# Side-chain changes in a nanobody against a JAB domain protein

The target was a JAB domain-containing protein from Bacteroidota.

Target sequence: MQLKLDQYDILIHPEPLAILEKFTQNKPKLPEAGGVILGKIIDGQINITKLSVPTPLDRCSRTNFERHKTSAQIILDYEFYNSNGQTVYLGEWHTHPEPFPTPSGTDLKMIDSQFRNNDLRTDFLLLVIKGTSGMYLRMVNNKGFRELRLTL

Starting nanobody sequence: QVQLVESGGGLVQAGGSLRLSCAASGATVSDYTATWFRQAPGKEREFVAAVLQFSGKTTYLPSVKGRFTISRDNAKNTVYLQMSSLKPEDTAVYYCGGMQIVSDRGFGFWQYWGQGTQVTVSS

The two are predicted to dock like this:
């Protein structure tokens, strides 16, 4: 899936898209899912190449998801190692049960705080929220933030 | 606050050796994935080496593999880059870095860089 967000070109690879579809909260009792977003920059294009998937070590409910930090670090290290340092942390993803997702105030505070408190390799952070009929994408960078809402 | 401070750069003849050091404070070197990057004039920052937090496996830029070795010294809380068989093409500012997932909550990730140390390899 090719997207444009301000001056940035974003390509979401097939595997990440399949993960977002697989964990969509499209039934009343499905818990929130989430994980880390990994990828690389190729010729100025942001390539989302991997999402971590929920594990039994994660804590989840219908409205909350906490991805286990050690499991996330192992996945980050694995992808970094296998890419000779090209595949890096880009941000976080999670699901919402509503069709067209809106980030919580907590989501926005977390991404903004993490961007300010880190010297990131990519100079941005991404938040992806998958609803049942749409997707929300947010980028925070030095110029502020940009967002995109998609109907799927 | 995590601080990473590089040292050990300098001028060396081609074929020579240097050891770069990255002293950490505010973090323990065994608790994060340690990295080295470099930047030559007019070029973007380039990955050089890493040692992974949990596995301890190392990975290298192909052009330096077999010549450079990354390591950790837990007692000194320091990461090293041992460089040998240096070439003029290795001339750059070298930066150490670290990356770690530190929280179960979203965006619990840190990444920090040092100030850099100059390595100059003369022919």
């Amino acid at each position: 899936m090719q997207l444009k967000l301000d001056q940035y070109d974003i390509l979401i690879h097939p595997e990440p898209l399949a993960i977002l579809e697989k964990f969509t909260q499209n039934k009343p009792k499905l818990p929130e899912a989430g994980g880390v977003i990994l990828g690389k920059i190729i010729d100025g294009q942001i390539n989302i190449t991997k999402l971590s998937v929920p594990t039994p070590l994660d804590r989840c409910s219908r409205t909350n998801f906490e991805r286990h930090k050690t499991s996330a670090q192992i996945i980050l290290d694995y992808e970094f190692y296998n890419s000779n340092g090209q595949t890096v942390y880009l941000g976080e993803w999670h699901t919402h049960p509503e069709p067209f997702p809106t980030p919580s105030g907590t989501d926005l505070k977390m991404i903004d705080s993490q961007f300010r408190n880190n010297d990131l390799r990519t100079d941005f952070l991404l938040l992806v929220i998958k609803g049942t009929s749409g997707m929300y994408l947010r980028m925070v960078n030095n110029k502020g933030f940009r967002e995109l809402r998609l109907t799927l | 606050q995590v601080q990473l401070v590089e040292s050990g750069g300098g001028l060396v003849q081609a074929g020579g050796s240097l050891r770069l050091s990255c002293a950490a404070s505010g973090a323990t070197v065994s608790d994060y994935t340690a990295t080295w990057f470099r930047q030559a004039p007019g070029k973007e920052r380039e990955f050089v080496a890493a040692v992974l937090q949990f596995s301890g496996k190392t990975t290298y830029l192909p052009s330096v593999k077999g010549r450079f070795t990354i390591s950790r010294d837990n007692a000194k809380n320091t990461v090293y880059l041992q460089m040998s068989s240096l070439k003029p093409e290795d001339t750059a500012v070298y930066y150490c870095g670290g990356m770690q997932i530190v929280s179960d909550r979203g965006f619990g990730f840190w990444q920090y860089w040092g100030q850099g140390t100059q390595v100059t390899v003369s022919s």

All structures and outcomes here were computed rather than measured, and real binding may differ.

## 1. Gln53→Lys/Arg105→Glu

In the nanobody's CDR2, Gln53 lay against target Gln73 and made a backbone hydrogen bond to target Asp77. In CDR3, Arg105 grazed target Glu66, Arg67 and Met110. Per the predictions, the pair appeared to compromise binding severely. Lys53 lost the hydrogen bond, and Glu105 sat near target Glu66, where like charges probably repelled.

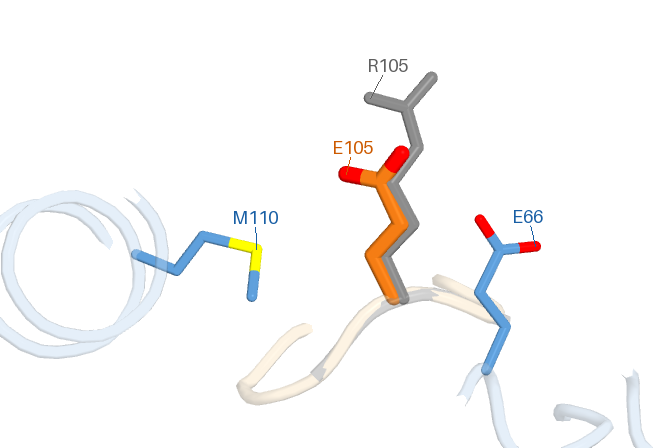
Arg105→Glu near target Glu66 and Met110, with the old side chain gray, the new one orange and target residues blue. These views use one predicted model apiece and draw its polar contacts as dashes; a bond that most other predictions lack is treated as absent in the text.

## 2. Thr35→Ile/Gln53→Asp

Thr35 in CDR1 rested on target Phe80, and Gln53 met target Gln73 and Asp77. For this variant, predicted affinity declined sharply. No reliable binding arrangement emerged, though an acid beside target Asp77 was a plausible liability.

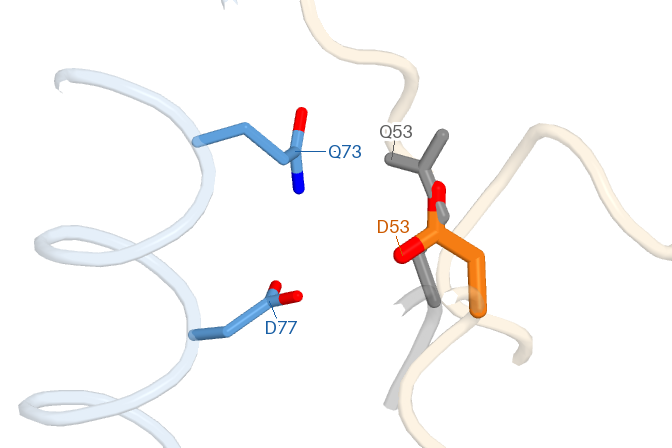
Gln53→Asp overlaid on the earlier pose, with target Gln73 and Asp77.

## 3. Phe107→Leu/Phe109→Trp

In CDR3, Phe107 nestled among target Gly91, Glu92, Met110, Ile111, Gln114, Leu126 and Leu127, while Phe109 contacted target Leu76, Tyr89 and Leu120. In our computational screen, the changes were predicted to weaken binding greatly. Leu107 reached only target Glu92, and Trp109 traded target Leu76 for Leu125 and lost its backbone hydrogen bonds. These largely hydrophobic sites seemed better matched to phenyl rings.

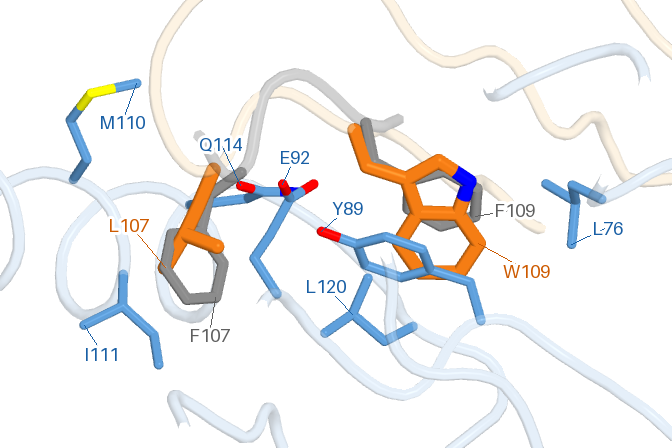
Phe107→Leu/Phe109→Trp with target Leu76, Tyr89, Glu92 and Met110.

## 4. Asp104→Gln/Gly108→Arg

CDR3's Asp104 hydrogen-bonded to the target backbone at Arg67 and Lys69, and Gly108 brushed target Arg67, Glu92 and Gln114. As modelled, the pair appeared to compromise binding badly. The complex could not be placed with confidence. Arginine may have been too bulky where glycine had let the loop turn tightly.

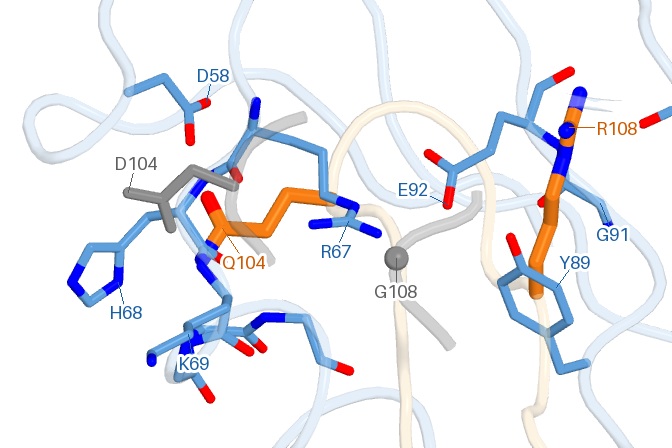
Asp104→Gln/Gly108→Arg overlaid on the earlier pose, with target Arg67, Lys69 and Glu92.

## 5. Thr58→Met/Arg105→Leu

Thr58 in CDR2 only skimmed target Tyr81, and Arg105 lay loosely by target Glu66, Arg67 and Met110. For this variant, computed affinity declined steeply. There was no dependable pose, and such faint original contacts did not explain the loss.

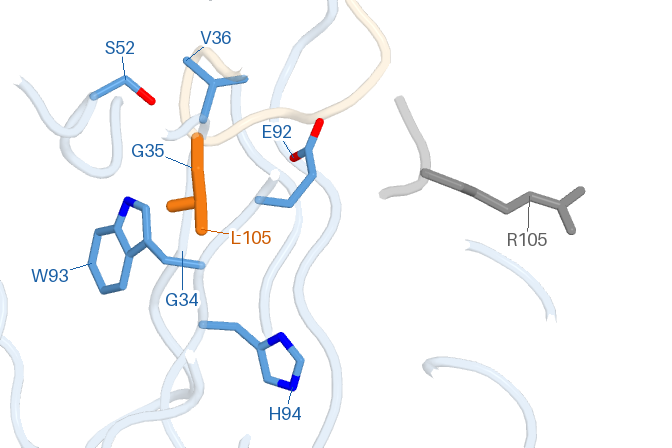
Arg105→Leu overlaid on the earlier pose, with target Glu92, Trp93 and His94.

## 6. Met99→Arg/Gln100→Glu

At the start of CDR3, Met99 leaned on target Phe80 and Gln100 grazed target Gln73. The changes were predicted to weaken binding greatly. The nanobody's placement became uncertain, perhaps because a charge was costly to bury against a hydrophobic patch.

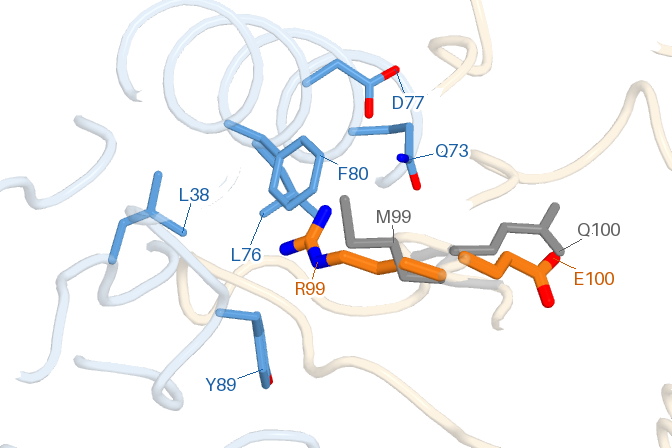
Met99→Arg/Gln100→Glu overlaid on the earlier pose, with target Gln73, Leu76 and Phe80.

## 7. Leu52→Ile/Phe54→Leu

These CDR2 residues lined a target helix, Leu52 against its Asp77 and Tyr81, and Phe54 against its Thr70, Gln73 and Ile74. Per the predictions, the pair appeared to compromise binding. Ile52 kept its partners, but Leu54 lost target Thr70, and the nanobody's Gln53 lost its contacts. Even conservative changes in shape may have altered how the loop sat.

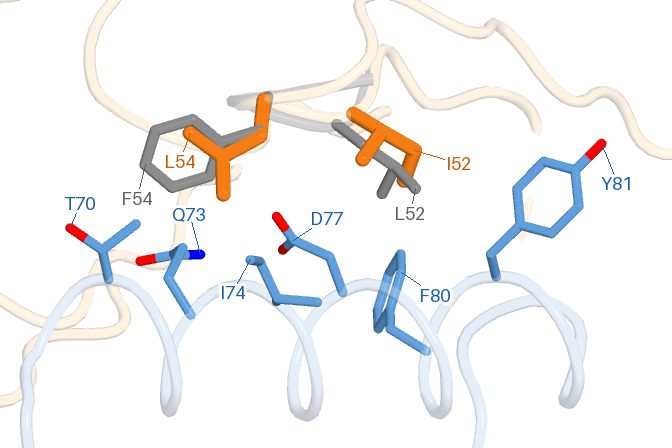
Leu52→Ile/Phe54→Leu with target Thr70, Ile74, Asp77 and Tyr81.

## 8. Phe54→Tyr/Met99→Phe

The working design was still the starting sequence, with Phe54 on target Thr70, Gln73 and Ile74, and Met99 on target Phe80. For this variant, predicted affinity improved, and it became the working design.

Tyr54 kept the ring's packing and added a hydrogen bond to target Thr70. Phe99 reached target Leu76 as well as Phe80, spanning a turn of the helix. The new polar contact, the broader hydrophobic cover or both could have helped.

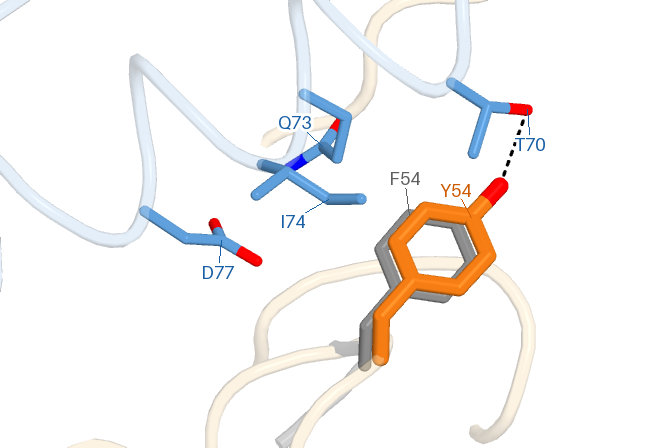
Phe54→Tyr with target Thr70, Gln73 and Ile74.

## 9. Phe99→Thr/Gly106→Leu

Phe99 now covered target Leu76 and Phe80, while CDR3's Gly106 lightly met target Glu92 and Met110. In our screen, the changes were predicted to weaken binding greatly. No trustworthy complex resulted. Threonine may have left the patch uncovered, or leucine may have crowded the loop.

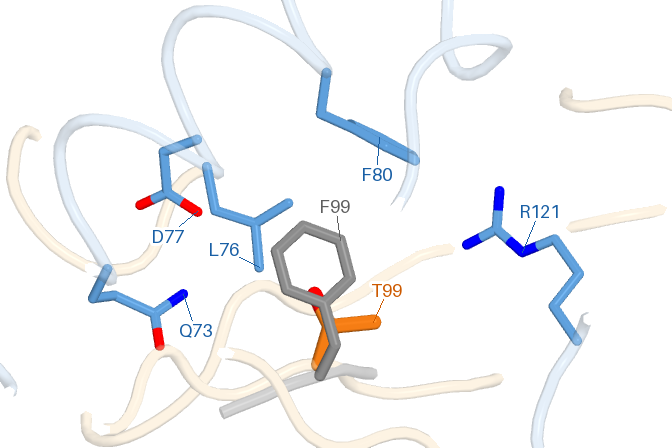
Phe99→Thr overlaid on the earlier pose, with target Leu76 and Phe80.

## 10. Asp104→Val/Phe109→His

Asp104 held the target backbone despite the like charge of nearby target Glu66, and Phe109 sat among target Leu76, Tyr89 and Leu120. As modelled, the pair appeared to compromise binding severely. The nanobody shifted, Val104 made no lasting contact, and His109 kept only target Tyr89. A new salt bridge from nanobody Arg105 to target Asp107 apparently could not offset the weakened anchors.

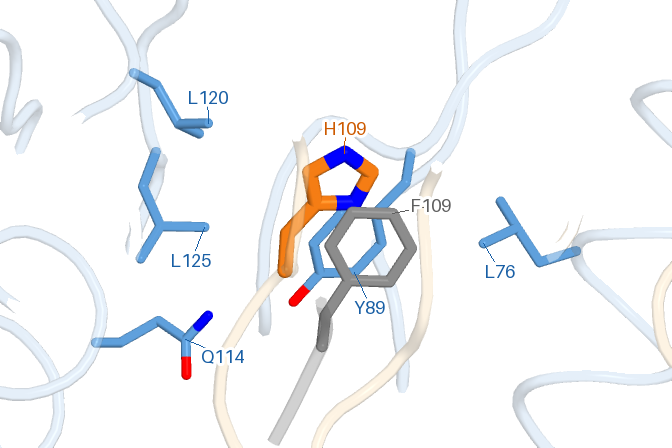
Phe109→His with target Leu76, Tyr89 and Leu120.

## 11. Ile101→Gln/Phe107→Trp

CDR3's Ile101 was surrounded by target Lys69, Ala72, Gln73, Leu76 and Tyr89, and Phe107 filled the site around target Ile111 and Leu126. For this variant, computed affinity declined sharply. The binding geometry was unresolved. A polar amide in the first site or an oversized ring in the second could have been responsible.

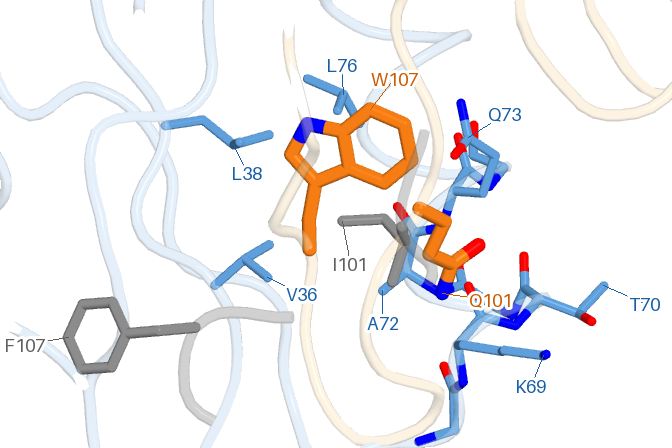
Ile101→Gln/Phe107→Trp overlaid on the earlier pose, with target Lys69, Ala72, Gln73 and Leu76.

## 12. Ser103→Asp/Gly108→Leu

In CDR3, Ser103 made a backbone hydrogen bond to target Arg67, and Gly108 skimmed target Arg67 and Glu92. The changes were predicted to weaken binding greatly. Leu108 engaged target Gln114, but the nanobody moved, and its residues 103 and 104 lost their bonds to target Arg67. As with arginine earlier, bulk at position 108 may have displaced the loop.

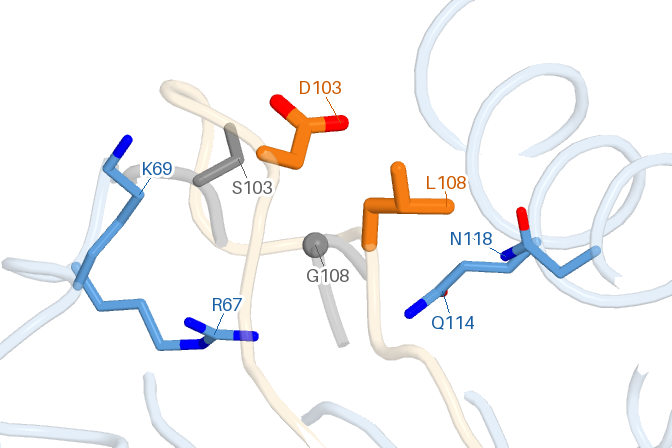
Ser103→Asp/Gly108→Leu with target Arg67, Lys69 and Gln114.

## 13. Tyr54→Leu/Asp104→Ser

Tyr54 hydrogen-bonded to target Thr70, and Asp104 to the target backbone at Arg67 and Lys69. Per the predictions, the pair appeared to compromise binding. Leu54 kept the packing partners without the hydrogen bond, while Ser104 held target Arg67 but released Lys69. Removing the acid near target Glu66 seemingly did not repay these losses.

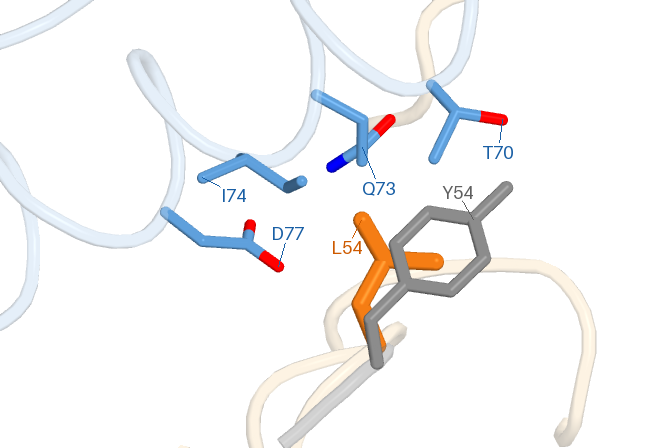
Tyr54→Leu with target Thr70, Gln73 and Ile74.

## 14. Phe99→Arg/Asp104→Ser

Phe99 lay over target Leu76 and Phe80, and Asp104 bonded to target Arg67 and Lys69. For this variant, predicted affinity declined steeply. No reliable pose was found. Ser104 had allowed one in the previous variant, so suspicion fell on Arg99, again a charge facing hydrophobic residues.

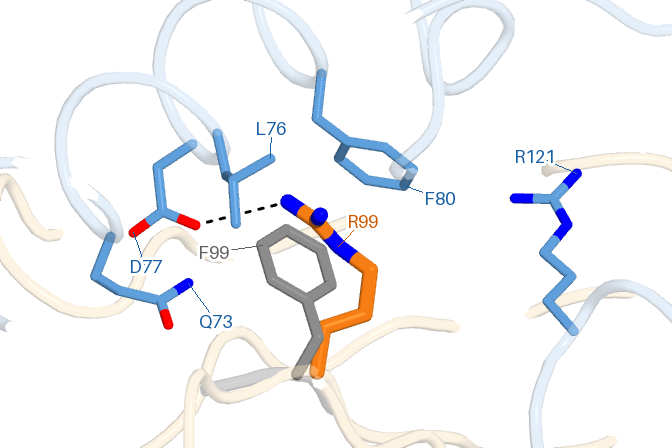
Phe99→Arg with target Leu76 and Phe80.

## 15. Asp104→Trp/Arg105→Tyr

Asp104 sat near target Glu66, and in the working design Arg105 rested on target Met110. In our screen, the changes were predicted to weaken binding. Trp104 gained packing against target Arg59, Glu66 and His68, and Tyr105 met target Glu66 and Met110. The added contacts did not explain the decline, although the lost hydrogen bond to target Lys69 may have contributed.

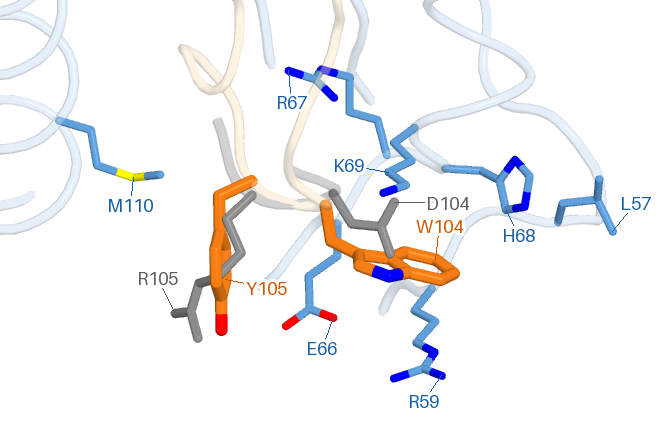
Asp104→Trp/Arg105→Tyr with target Arg59, Glu66, His68 and Met110.

## 16. Phe99→Ile/Arg105→Tyr

Phe99 contacted target Leu76 and Phe80, and Arg105 touched target Met110. As modelled, the pair appeared to compromise binding badly. The nanobody had no convincing placement. Because Tyr105 had just been compatible with one, Ile99 was the likelier cause: its short, branched side chain may have lacked the reach of methionine or phenylalanine.

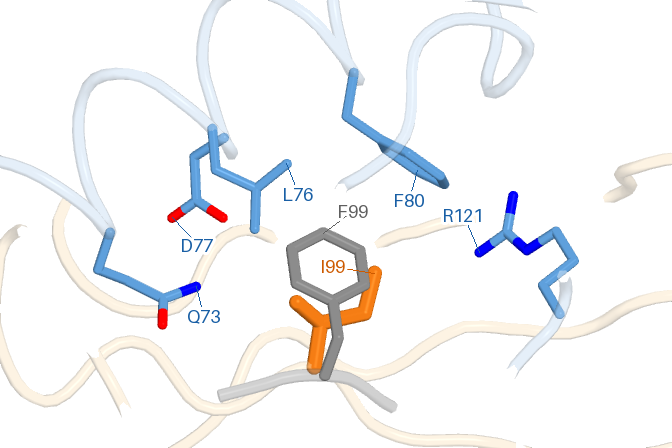
Phe99→Ile overlaid on the earlier pose, with target Leu76 and Phe80.

## 17. Trp110→Gln/Gln111→Glu

Late in CDR3, Trp110 only brushed target Gln114 and Asn118. Gln111 lay against target Leu120 and Arg121, with hydrogen bonds to target Asn118 and Arg121. For this variant, predicted affinity improved, and both changes entered the working design.

Gln110 hydrogen-bonded to target Asn118 and the backbone of target Asn117, suggesting that an amide suited this polar edge better than a large ring. Glu111 kept its predecessor's contacts. Its charge may have complemented target Arg121, but no salt bridge appeared, and neither change was tested alone.

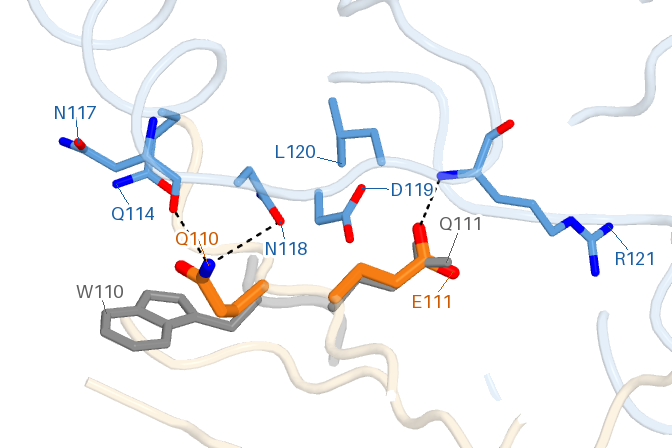
Trp110→Gln/Gln111→Glu with target Asn117, Asn118, Leu120 and Arg121.

## The resulting design and the target's preferences

The best design was variant 17, carrying Phe54→Tyr/Met99→Phe/Trp110→Gln/Gln111→Glu. It was predicted to bind far better than the starting nanobody, with a confidently modelled interface.

Final sequence: QVQLVESGGGLVQAGGSLRLSCAASGATVSDYTATWFRQAPGKEREFVAAVLQYSGKTTYLPSVKGRFTISRDNAKNTVYLQMSSLKPEDTAVYYCGGFQIVSDRGFGFQEYWGQGTQVTVSS

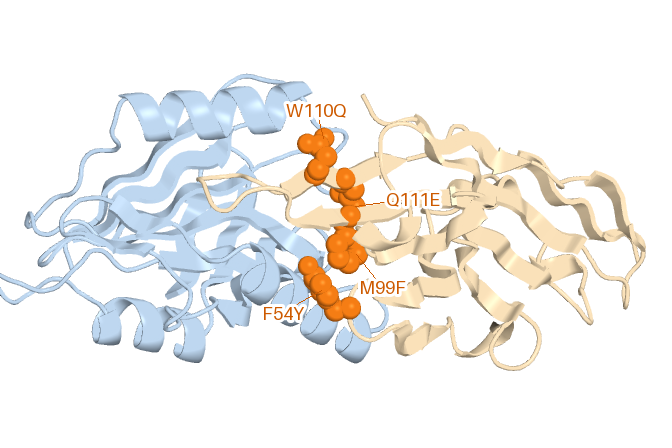
The final complex, with the target pale blue, the nanobody pale orange and the changed side chains as orange spheres.

Changes always came in pairs, so preferences at single positions remained inferences. Along the target helix from Lys69 to Tyr81, the predictions favored a hydrogen-bonding aromatic at nanobody position 54, phenylalanine at 99 and hydrophobic isoleucine at 101. They favored keeping the nanobody's Phe107 and Phe109 as hydrophobic anchors, and its Ser103 and Asp104 against the target loop at Arg67. Facing target Asn117 to Arg121, they favored an amide at 110 paired with an acid at 111.

In the nanobody, the predictions argued against charged or short, branched residues at 99, leucine at 54, acids at 53 or 105 near the target's own acids, and bulk in place of Gly106 or Gly108. Overall, they favored adding hydrogen bonds and packing while leaving the existing anchors in place.